Mutating a minibinder against a DUF4391 domain protein

The target is a DUF4391 domain-containing protein from Verrucomicrobiota.

Target sequence: MKEFPSSSVVDKVFSESKFFKKLALSKRTLPFGTIEKIVWRNKISATTVNVKEGESVKEIQVFEVILKRDAISEAILKTIDNNIPYHILYLIRFEDKYQAWLGYKEVNSVGVSLTIKNYNKTSWLNFDELPLEINGLTLDDVYDNFLSQINSNIEQNNDAPIALRSRIDNAEAIRKLEAEIEKLTAKLFKEKQFNKQVKLNEKLKILKTNLETIKNG

Starting binder: SMSRAERFARLLEELARSGDEEEAAEVFERGLKRMDMEDFMEYLDGADDEQFEIYQSLMERVRRRR

Every structure and outcome here is computed, and none has been confirmed by experiment.

Problem 1. The parent, meaning the best binder so far, receives F52Y and M59I. Its F52 rests on target F19 and K22, and M59 on target N83 and L114. Might this variant be expected to bind more poorly?

Solution. No; binding is expected to be similar, and the parent stays. Y52 keeps both partners, probably because the aromatic ring survives. I59 holds only L114, while binder Q56 gains a hydrogen bond to N83.

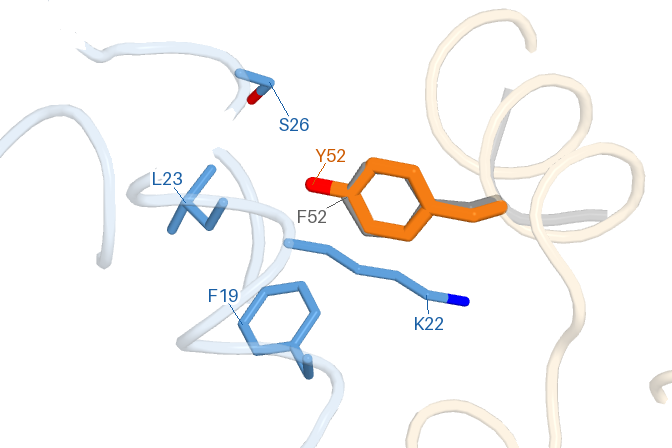
F52Y near target F19 and K22, with the old binder overlaid on the new pose, the old side chain gray, the new one orange and target residues blue. These views use one predicted model apiece and draw its polar contacts as dashes; the text goes by what most predictions agree on, which may be fewer bonds.

Problem 2. This round makes M37E and F52Q. M37 nestles among target W40, Q61, F63, I84 and Y86, and F52 meets F19 and K22. Is the variant predicted to be stronger or weaker than the parent?

Solution. It is predicted to be far weaker, and is discarded. No reliable bound arrangement emerges. Placing a charge in a largely nonpolar pocket and removing an aromatic ring could each be costly.

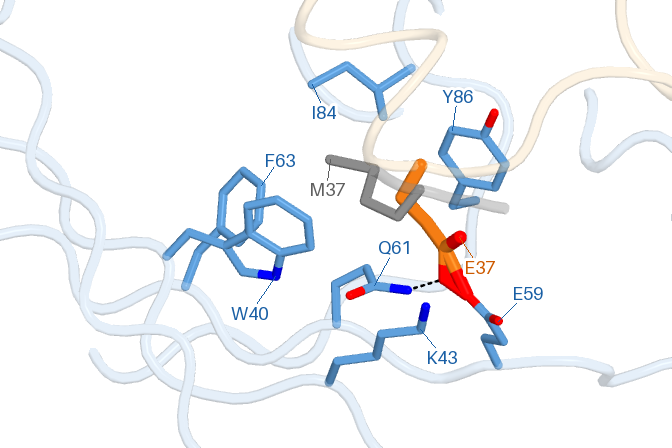
M37E with target W40, Q61, F63, I84 and Y86.

Problem 3. The mutations are E38M and D45E. E38 lies against target W40 and forms a salt bridge with K43; D45 hydrogen-bonds to the target backbone at K18 and F19. Would one anticipate a drop in predicted binding?

Solution. No, comparable binding is predicted, so the parent stands. M38 keeps W40 but loses the salt bridge. The longer E45 retains the hydrogen bonds and adds packing on S17 and K18. Both changes may be minor, or they may cancel.

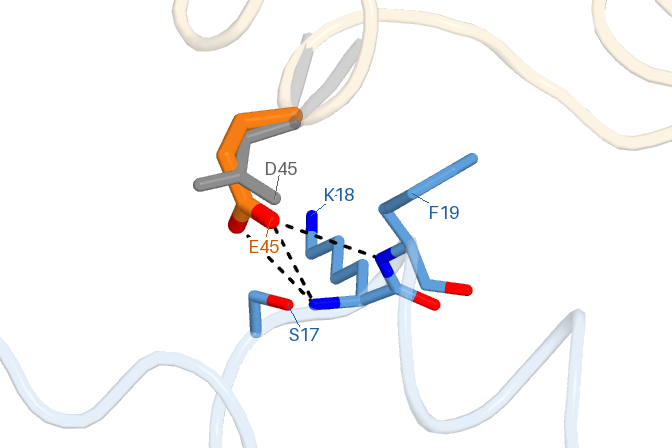
D45E beside target S17, K18 and F19.

Problem 4. Consider L32I with K33E. L32 touches target P85 and V112, and K33 hydrogen-bonds to the backbone of target V110. Might binding be expected to suffer?

Solution. No; it is expected to be similar, and neither mutation is kept. I32 preserves both nonpolar contacts, while E33 merely leans on V110. Binder E29 loses its V110 contact and R66 its salt bridge to target E106, suggesting that these polar and edge contacts matter little.

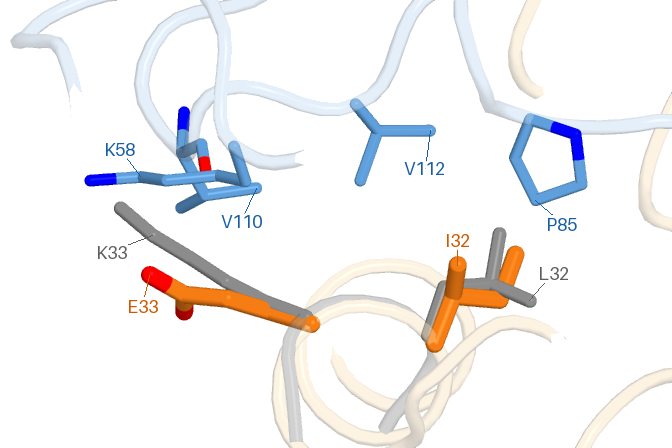
L32I and K33E near target P85, V110 and V112.

Problem 5. D45Q is paired with V62Y. D45 bonds to the backbone of target K18 and F19, and V62 sits against target L114. Which better describes the prediction, stronger or weaker?

Solution. Neither; it is about equivalent, and the parent remains. Q45 only grazes S17 and K18. Y62 packs against V112 and hydrogen-bonds to its backbone, perhaps offsetting the bonds lost at 45 and between binder E29 and target N108.

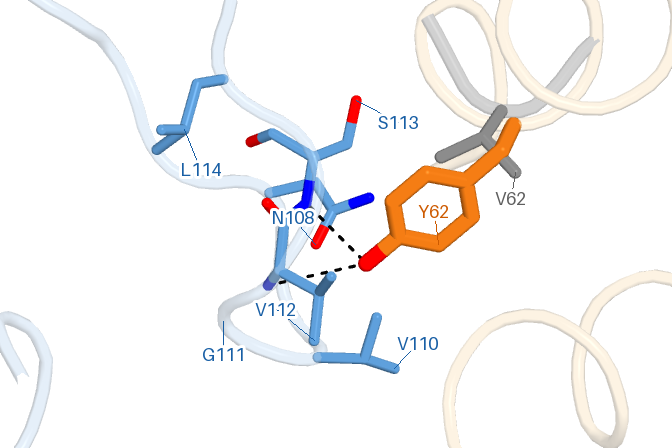
V62Y near target V112 and L114.

Problem 6. This round introduces L32K and L44P. L32 contacts target P85 and V112, and L44 contacts target F19. Would the variant be predicted to bind less well than the parent?

Solution. Yes, much weaker binding is predicted, and the variant is dropped. The binder shifts: K32 retains only P85, P44 meets K22, and binder E29 and K33 let go of target N108 and V110. Proline probably distorts the third helix, though lysine at a nonpolar contact may also hurt.

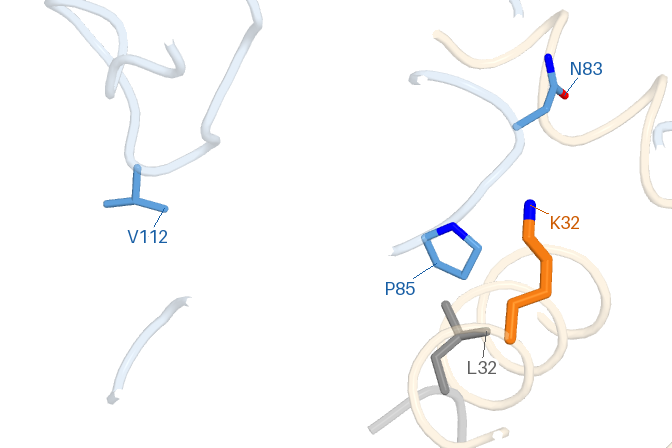
L32K near target P85 and V112.

Problem 7. The mutations are E29Q and D36T. E29 hydrogen-bonds to target N108 and touches V110. D36 pairs with target K43, lies near the like-charged E59, and bonds through its backbone to Y86. Might poorer binding be expected?

Solution. No; similar binding is expected, and the parent is retained. Q29 keeps both contacts and T36 the backbone bond. Removing the charge at 36 loses an attraction and a repulsion, which may balance.

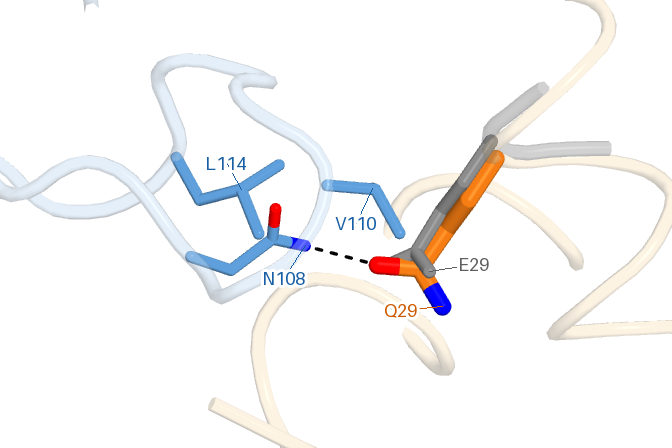
E29Q beside target N108 and V110.

Problem 8. Take K33H with D48E. K33 bonds to the backbone of target V110, and D48 only brushes target K22. Is the predicted binding stronger or weaker?

Solution. Neither, so the parent is unchanged. H33 trades its hydrogen bond for packing on V110, and the E48 backbone bonds to K22. Position 33 again appears tolerant.

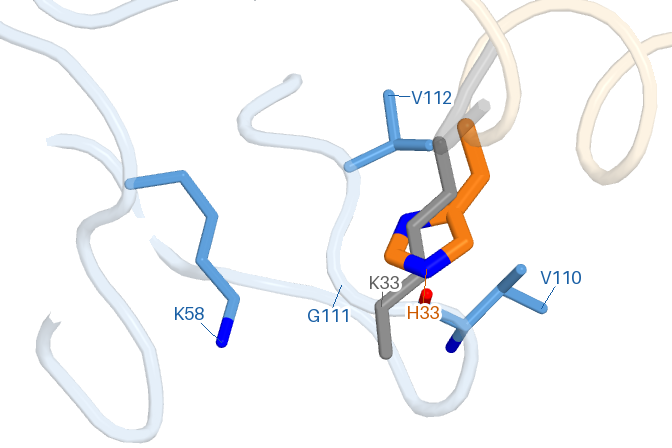
K33H near target K58, V110 and V112.

Problem 9. K33R accompanies M37W. K33 bonds to the target V110 backbone; M37 fills the pocket around target W40 and bonds through its backbone to E59. Would one anticipate a decline in modelled binding?

Solution. Yes, weaker binding is predicted, and both are rejected. W37 touches the same five pocket residues but loses the E59 bond, so it may be too bulky. R33 keeps its bond but approaches the positive target K58, another possible cost.

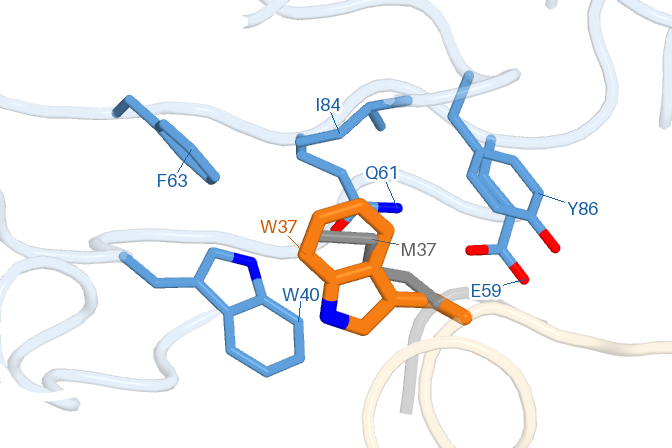
M37W among target W40, E59, Q61, F63, I84 and Y86.

Problem 10. This round combines F40L and D45E. F40 lies on target I84, P85 and Y86, and D45 bonds to the backbone of target K18 and F19. Might the variant be expected to bind more poorly?

Solution. No; it is expected to bind better, and it becomes the parent. L40 touches only P85, while E45 keeps its bonds and adds packing on S17 and K18. D45E brought no gain alongside E38M, so the smaller residue at 40 may help the helix settle, but neither mutation is tested alone.

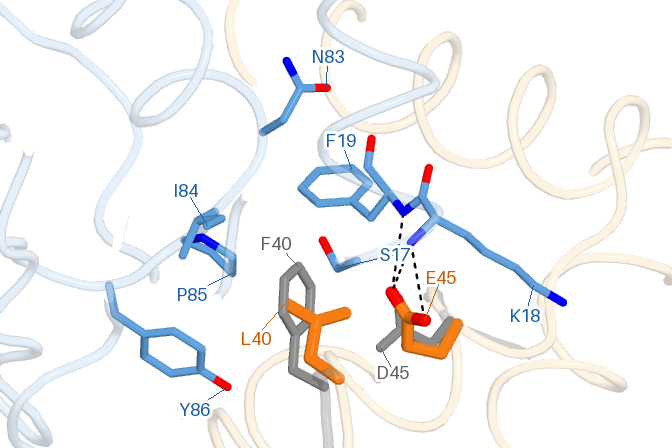
D45E and F40L with target S17, K18, F19, I84, P85 and Y86.

Problem 11. The mutations are M37K and R63Q. M37 occupies the target W40 pocket, with backbone bonds to E59 and Y86. R63 lies against target N82 and bonds to its backbone. Which is predicted, a stronger binder or a weaker one?

Solution. A far weaker one is predicted, and it is set aside. K37 touches V10, W40 and Q61 but gives up packing on F63, I84 and Y86 and the E59 bond. Q63 adds hydrogen bonds to L114 and T115, so suspicion falls on the charge at 37, as with M37E.

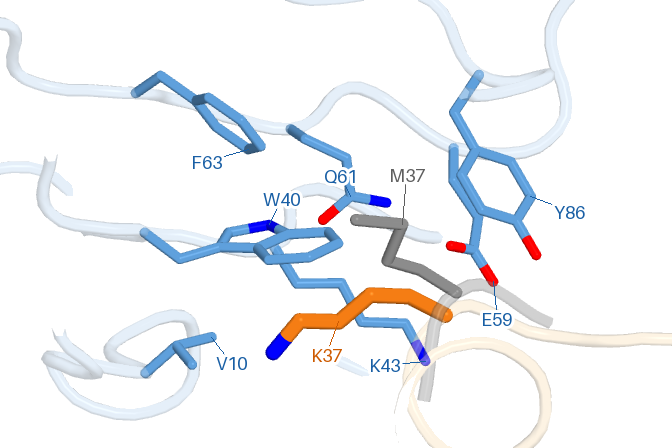
M37K near target V10, W40, Q61, F63 and Y86.

Problem 12. Consider A47K and Q56H. The A47 backbone bonds to target K22, and Q56 skims target L23, S26 and N83. Would one anticipate a loss of predicted binding strength?

Solution. Yes, weaker binding is expected, and the parent stays. H56 gains a hydrogen bond to N83, but K47 hardly reaches K22. Losing that backbone bond, or bringing two lysines near each other, may be responsible.

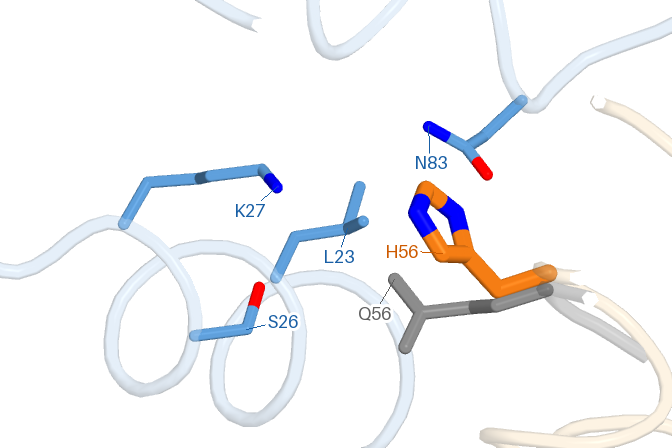
Q56H near target L23, S26 and N83.

Problem 13. L44F comes with F52N. L44 rests on target F19, and F52 on target F19, K22 and L23. Might poorer binding be expected?

Solution. Yes, poorer binding is expected, and neither is kept. The binder moves, with F44 meeting K22 and L23, and N52 touching only K22. Both leave F19, and binder M37 loses its bond to target E59. Added bulk at 44 or the missing ring at 52 could explain this.

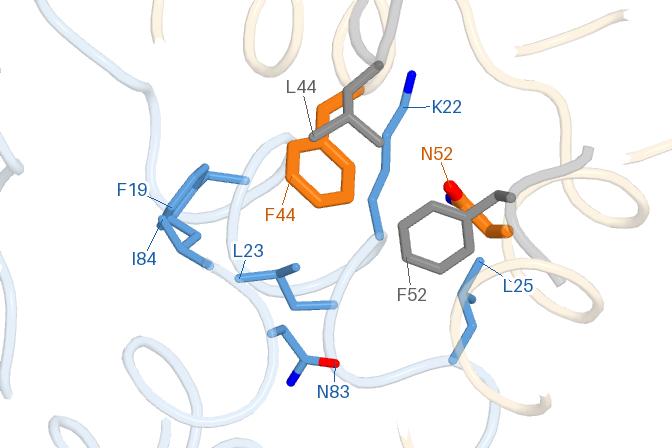
F52N and L44F near target F19, K22 and L23.

Problem 14. This round makes L44A and R66Q. L44 contacts target F19, and the terminal R66 has no consistent partner in this parent. Is the variant predicted to be stronger or weaker?

Solution. It is predicted to be stronger, and becomes the parent. A44 still touches F19, which binder L40 and Y55 now reach too, though L40 leaves P85. Q66 lies against target N108 and hydrogen-bonds to the side chain and backbone of T115. Closer seating around F19 and an anchored terminus are both plausible causes.

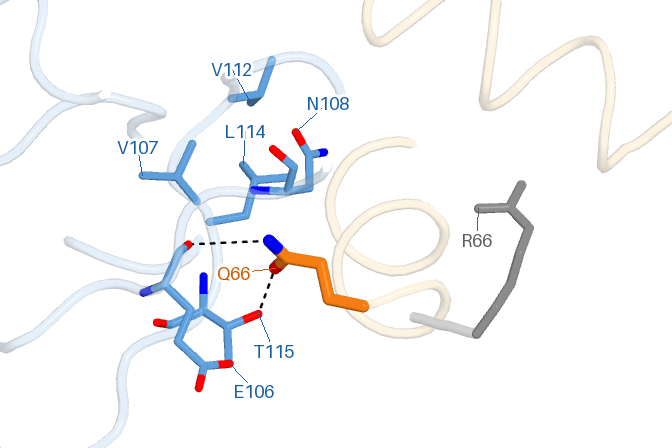
R66Q near target E106, N108 and T115, with the old binder overlaid on the new pose.

Problem 15. The mutations are D36N and L40F. D36 pairs with target K43, sits near E59 and bonds through its backbone to Y86; L40 touches target F19. Would this variant be predicted to bind less well?

Solution. Yes, weaker binding is predicted, so the parent stands. N36 keeps only the backbone bond. F40 reaches F19, P85 and Y86, but binder M41 loses F19. Since D36T was tolerated, crowding by phenylalanine is the likelier cause, in keeping with round 10.

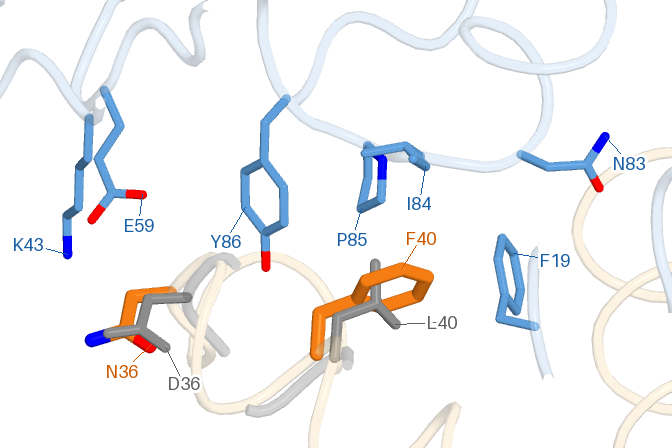
L40F and D36N with target F19, K43, E59, P85 and Y86.

The best design overall comes from round 14. It carries F40L, L44A, D45E and R66Q, and is predicted to bind far better than the start.

Final binder: SMSRAERFARLLEELARSGDEEEAAEVFERGLKRMDMEDLMEYAEGADDEQFEIYQSLMERVRRRQ

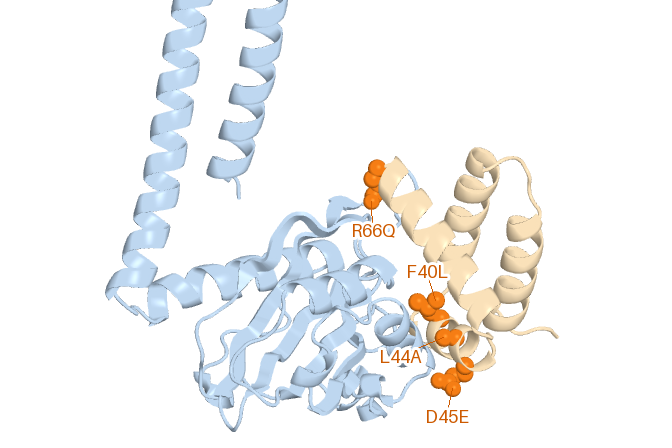
The final complex, with the target pale blue, the binder pale orange and the side chains that differ from the start as orange spheres.

The predictions favor methionine at binder position 37, in the pocket of target W40, Q61, F63, I84 and Y86. Around target F19 they favor leucine at 40, alanine at 44 and an aromatic ring at 52, with binder M41 and Y55 completing the packing. Nonpolar side chains at 32, 59 and 62 cover target P85 and L114. At the edges, the best design uses E45 against target K18, A47 and D49 against K22, and Q66 against T115, while positions 29 and 33 appear flexible.

Because mutations come in pairs, each preference is an inference. The predictions argue against charge or a large ring at 37, phenylalanine at 40, proline or bulk at 44, and polar amides at 52, and they cast doubt on lysine at 32 and 47.